The target is a PepSY domain-containing protein from Paenibacillus.

Target sequence: MSELRKEVTEEEVKQIALQHIAQNPSNTFNYHFMSINKSINRYPCWSVIFETRTFNGDLVDGPLVLGIDEYGEIIFIG

Starting nanobody, numbered sequentially along the chain: QVQLQESGGGLVQAGGSLRLSCAAAGRTDSIDAMGWFRQAPGKEREFVGTMRWGDGNTYYADSVKGRFIISRDNAKNTVYLQMNSLKPEDTAVYYCAAIVFVRSRLVFEFYWGQGTQVTVSS

This is the structural model for those sequences.
Amino acid sequence: MSELRKEVTEEEVKQIALQHIAQNPSNTFNYHFMSINKSINRYPCWSVIFETRTFNGDLVDGPLVLGIDEYGEIIFIG
Amino acid sequence: QVQLQESGGGLVQAGGSLRLSCAAAGRTDSIDAMGWFRQAPGKEREFVGTMRWGDGNTYYADSVKGRFIISRDNAKNTVYLQMNSLKPEDTAVYYCAAIVFVRSRLVFEFYWGQGTQVTVSS
């Protein structure tokens, strides 16, 4: 009998994204959480959006976007 | 809209190798990543690996790291999956995907190929 894979919650997705940011700091930019969204399609995917700022606080062209699937896998960083 | 065409699936013995190809056509200028997903019988579709299209940076599922390699042909809008050291657990239908981040809605959209069967015998 197969077990169902546990889907991640919105809060868990946010924490996965924040943990990734903490583990992979930029030498150039600070990232600040902006928003989290989910699309529904054949492979549902969360988008977690971060503002990109210089260390002086200037907003730069961005944002940084993480794509995280329903099972917590990071599938896109951009 | 993006049209994807996979090829290269087949039957291979455990320990063997296969190379899958996926060609993209249509509105390819908006693609943010291309990659591979797979679905074994009775299981949900799972992530295998993706390549960010702008710089070629790759991300892999832990189960395939070190064995599977994503590459591309810049001139042809084509992504490849080189599968080495294949195991029976790798048996699945492999799907190519094109991934687009839609800035107006801040969500990802996926475009899928038809799938290609990979069967790994012991």

All structures here, and all effects on binding, are computed predictions rather than measurements.

## Round 1: N57R and F108L

N57R with F108L is predicted to strengthen binding and becomes the reference. In CDR3, F108 lay across target C45, S47, V65, L66, G67 and F76. The smaller leucine keeps V65 and F76, and its backbone hydrogen bond moves from target S39 to S47. Binder F101 and L106 gain hydrophobic contacts, so the loop may settle better. Neither residue at CDR2 position 57 makes a steady contact, though its contribution cannot be excluded.

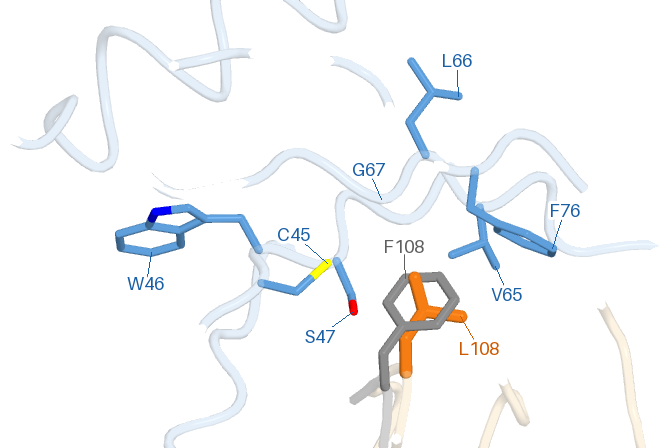
F108L near target S47, V65 and F76, with the old side chain gray, the new one orange and target residues blue. In every panel, a dashed line is a polar contact in that particular model; only those that persist from model to model count as bonds in the text.

## Round 2: V107Q and L108H

The variant with V107Q and L108H ranks far lower. V107 rested against target N37, and L108 against V65 and F76. With both made polar, the nanobody has no reliable placement, so lost hydrophobic packing is only a plausible explanation.

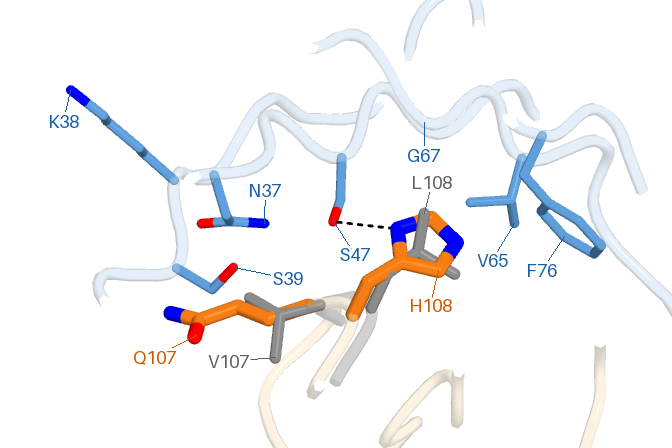
V107Q and L108H near target N37, V65 and F76.

## Round 3: R105L and L106G

Together, R105L and L106G are predicted to weaken binding. Position 105 only grazes target N37 either way. Glycine gives up L106's packing on target M34 and I49, but keeps the backbone hydrogen bond to N37 and adds one to S47. Either mutation could be responsible.

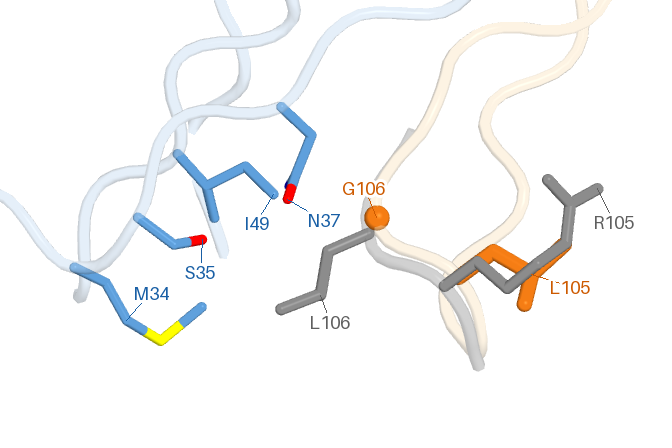
R105L and L106G beside target M34, N37 and I49.

## Round 4: D32A and R105E

D32A plus R105E is predicted to be deleterious. In CDR1, alanine still touches target F76, and position 105 stays marginal, while binder L106 loses target I49. The contacts explain little, though an added negative charge in CDR3 may suit this acidic target poorly.

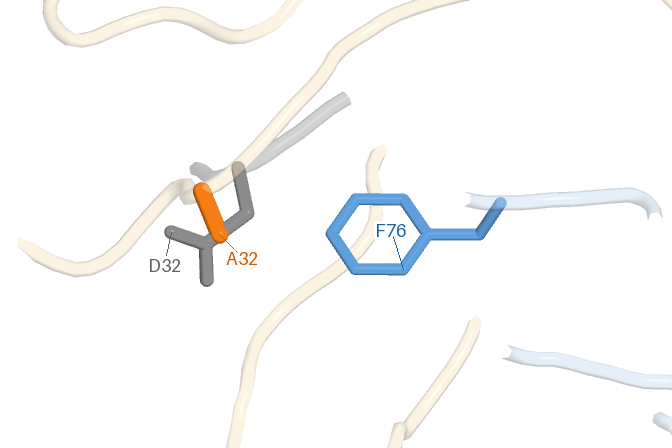
D32A beside target F76.

## Round 5: R52Y and L108Y

With R52Y and L108Y, the design ranks lower. In CDR2, R52's hydrogen bond to the target I77 backbone gives way to tyrosine packing on G78. Y108 keeps leucine's contacts, but binder D32 loses target F76, and binder F110 loses Y43 and I75. The two rings may displace their neighbours.

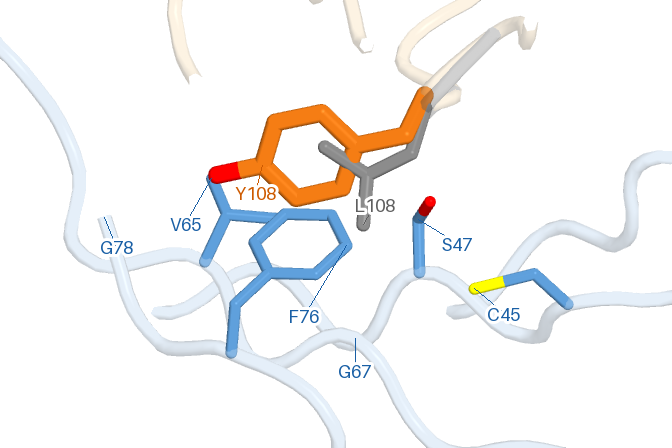
L108Y among target S47, V65 and F76.

## Round 6: F101R and L108E

F101R and L108E are predicted to weaken binding sharply. F101 covered target I49, P63 and V65, next to L108 on V65 and F76. No dependable binding mode emerges, probably because burying charges against this nonpolar surface is costly.

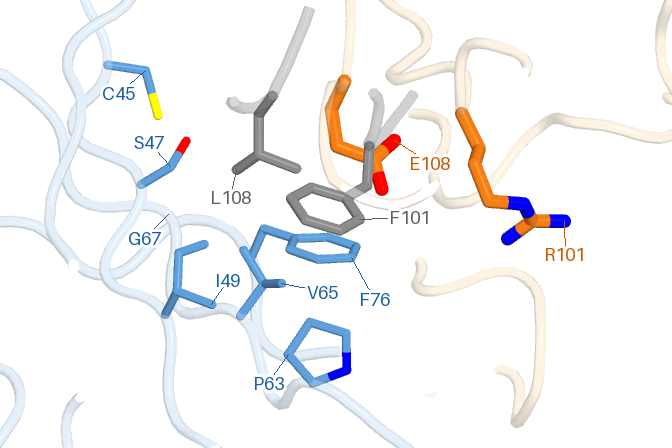
F101R and L108E, laid onto the earlier design's pose, near target I49, V65 and F76.

## Round 7: Y59A and V107T

Pairing Y59A with V107T is predicted to be deleterious. Alanine no longer reaches target I77, where Y59 packed in CDR2. T107 contacts target S39 instead of N37, and binder L106 loses I49. The lost hydrophobic contacts could account for the drop.

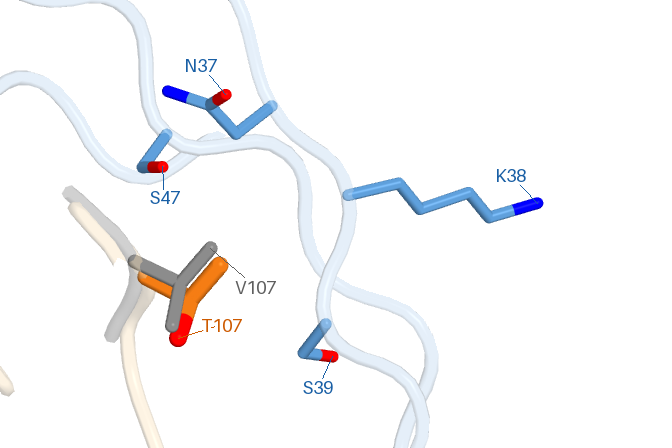
V107T near target N37 and S39.

## Round 8: Y59L and L106G

Y59L with L106G ranks higher and is carried forward as the reference. Where tyrosine touched only target I77, leucine lies along I74, I75, F76 and I77, a good match for an aliphatic side chain. G106 again trades packing on M34 and I49 for an added backbone hydrogen bond to S47, which L108 now loses. Since L106G also appeared in round 3, the difference between those variants lies in gaining L59, keeping R105, or both.

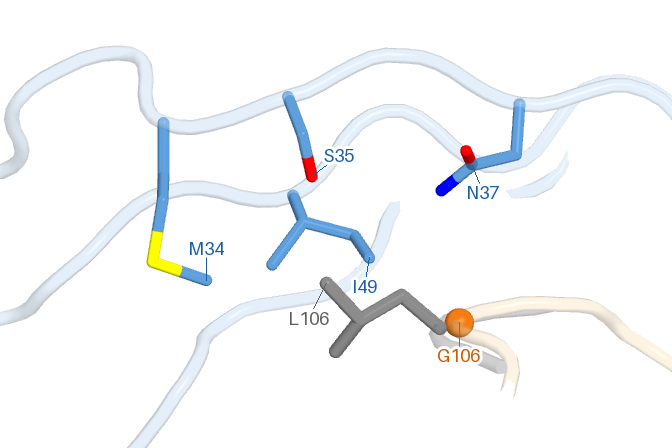
L106G beside target M34, N37 and I49.

## Round 9: V107I and L108H

Predicted binding weakens with V107I and L108H. Position 107 remains peripheral. Leucine at 108 packed only on target F76, whereas histidine adds C45 and S47 and hydrogen-bonds to S47, while binder G106 loses its own bond there. The new bonds may not repay the cost of burying a polar ring.

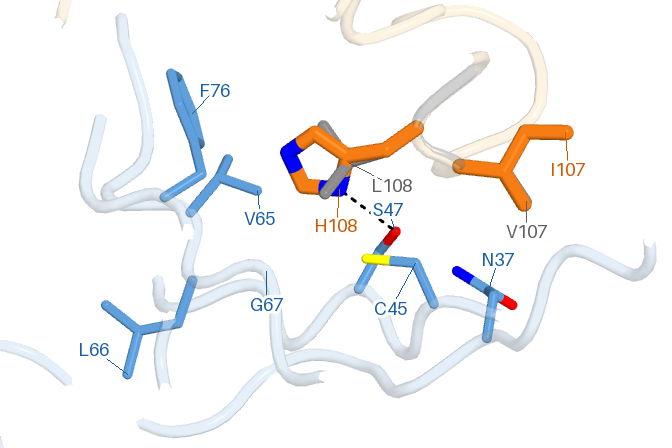
V107I and L108H near target N37, C45, S47 and F76.

## Round 10: A33F and T50M

A33F and T50M are predicted to be strongly deleterious. In CDR1, F33 extends alanine's contact with target F76 to I77. In CDR2, methionine loses T50's hydrogen bond to the target I75 backbone, and binder R52 loses its bond to I77. The added bulk probably disturbs the fit against this strand.

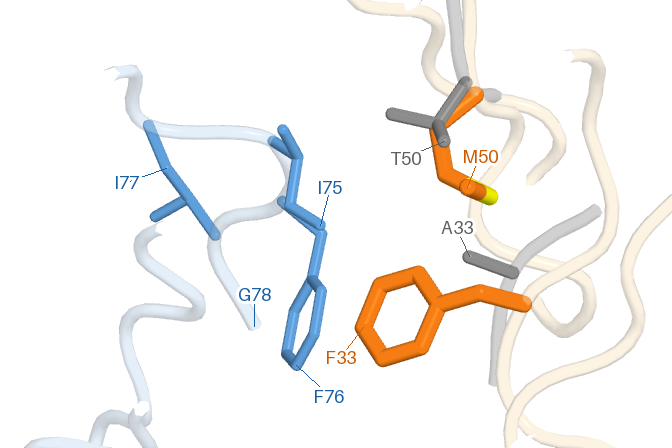
A33F and T50M along target I75, F76 and I77.

## Round 11: R57N and L108Y

Combining R57N with L108Y gives a lower-ranked design. R57 only brushed target I77, and asparagine has no steady contact. Y108 adds packing on V65 and G67 and hydrogen bonds to S39, S47, V65 and G78. However, binder G106 loses its bond to target S47 and F110 loses Y43, so the gains may come at the expense of the rest of CDR3.

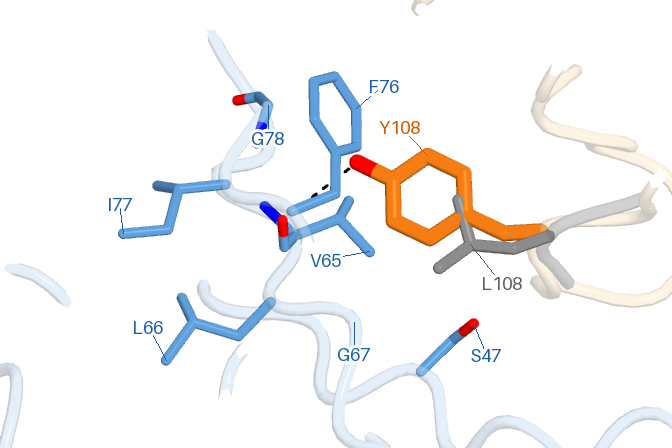
L108Y among target S47, V65, G67, F76 and G78.

## Round 12: L59Y and L108I

L59Y together with L108I is predicted to weaken binding. Restoring tyrosine shrinks the contact with target I74 through I77 to I77 alone. I108 adds C45, S47 and V65 to F76, yet the pair still falls short, consistent with L59's broad packing being useful.

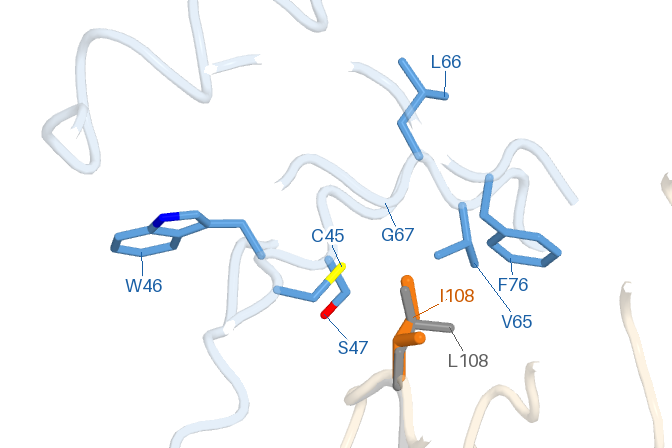
L108I near target C45, S47, V65 and F76.

## Round 13: D32Y and F101K

The D32Y and F101K variant ranks much lower. D32 sat against target F76, and F101 against I49 and V65, but the complex can no longer be placed with confidence. As in round 6, charge at 101 is a likely culprit, although the tyrosine may contribute.

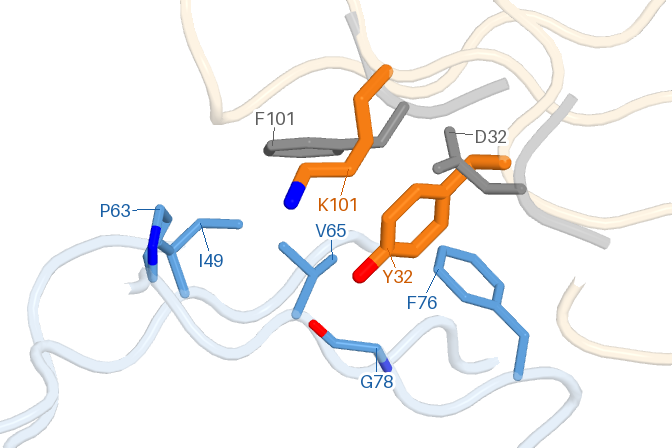
D32Y and F101K near target I49, V65 and F76.

## Round 14: L59M and V107D

L59M and V107D are predicted to be deleterious. Methionine preserves leucine's contacts with target I74 through I77. Aspartate, like valine, hardly meets the target, but binder G106 loses its hydrogen bond to target S47. The charge may unsettle CDR3, or methionine's flexibility may carry a cost.

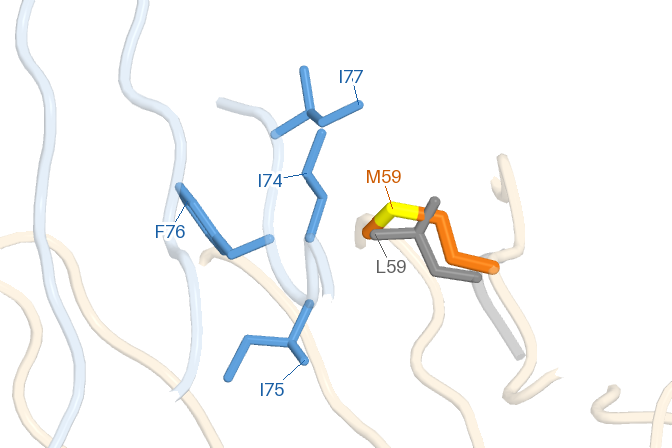
L59M along target I74, I75, F76 and I77.

## Round 15: R52M and W53L

R52M with W53L is predicted to be beneficial, making this the new reference. Methionine exchanges arginine's hydrogen bond to the target I77 backbone for packing on F76 and I77, a sensible use of a flexible nonpolar chain. Its CDR2 neighbour at 53 has no steady contact before or after, so M52 is the likelier contributor, though it is not tested alone.

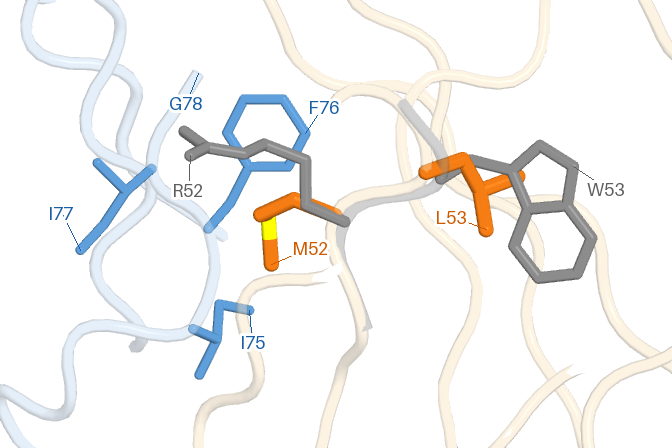
R52M and W53L near target F76 and I77.

## Round 16: F101W and G106R

F101W and G106R are predicted to be roughly neutral, and the reference stays. Tryptophan covers target I49 and V65 as phenylalanine did. R106 keeps the backbone bond to N37 and packs on I49, while the bond to S47 passes to binder L108. Both sites seem to accept bulk, unless opposing effects cancel.

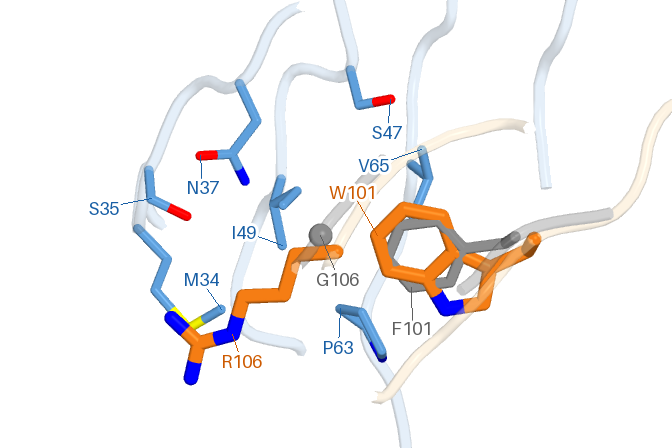
F101W and G106R near target N37, S47, I49 and V65.

## Round 17: A33K and F101L

A33K plus F101L is predicted to weaken binding greatly. K33 still touches target F76, but binder M52 loses F76 and I77, and T50 loses its hydrogen bond to I75, suggesting that lysine crowds CDR2. L101 keeps target V65 but no longer reaches I49.

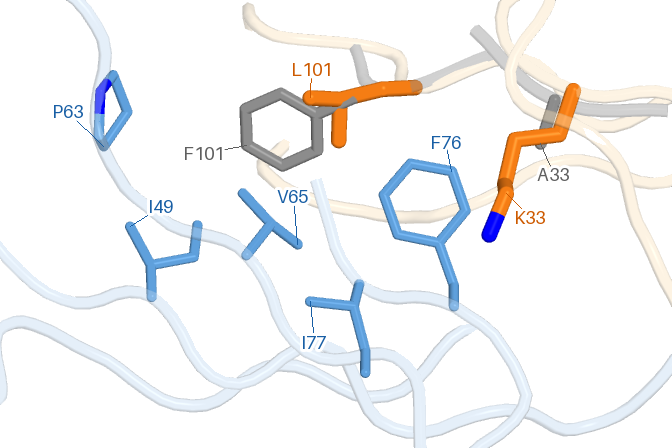
A33K and F101L near target I49, V65 and F76.

## Round 18: G106A and L108G

With G106A and L108G, the design ranks far lower. Alanine packs on target I49 but loses glycine's backbone bonds to N37 and S47. G108 bonds to S47 but has no side chain to cover F76. Losing both the N37 anchor and that packing plausibly explains the fall.

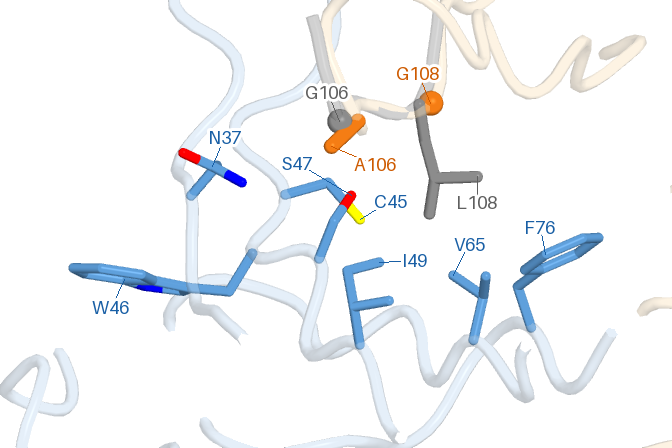
G106A and L108G near target N37, S47, I49 and F76.

## The final design

The best design comes from round 15 and carries R52M, W53L, N57R, Y59L, L106G and F108L. It ranks far above the start, with a confidently predicted interface.

Final sequence: QVQLQESGGGLVQAGGSLRLSCAAAGRTDSIDAMGWFRQAPGKEREFVGTMMLGDGRTLYADSVKGRFIISRDNAKNTVYLQMNSLKPEDTAVYYCAAIVFVRSRGVLEFYWGQGTQVTVSS

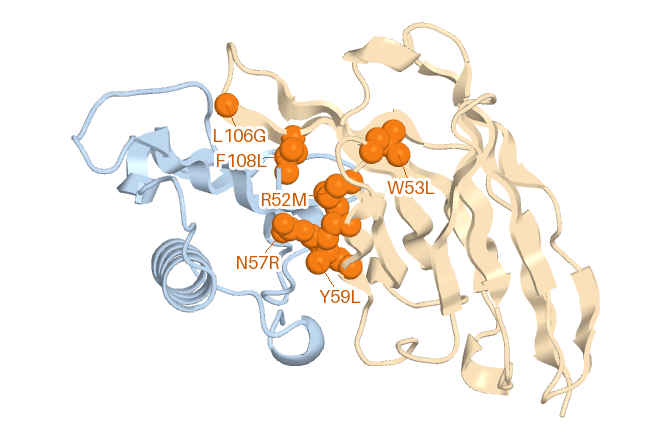
The final complex, with the target pale blue, the binder pale orange and side chains that differ from the start as orange spheres.

## What the target wants

The predictions favor nonpolar coverage of target I74 through I77, especially F76, which binder D32, A33, M52, L59, I99 and L108 surround. The preferred designs have methionine at 52 and leucine at 59 and 108, with a small residue at 33 and T50 bonding to the target I75 backbone.

In CDR3, they favor an aromatic residue at 101 over target I49 and V65, and a backbone at 106 that can hydrogen-bond to target N37. Binder F37, R45, F110 and W112 pack around target Y43, although these positions are untested.

The changes to avoid appear to be charge at 101, polar, aromatic or absent side chains at 108, bulk at 33 and 50, and acidic residues at 105 and 107. Because the mutations all come in pairs, these preferences remain inferences, and extra contacts at one position often accompany weaker predicted binding overall.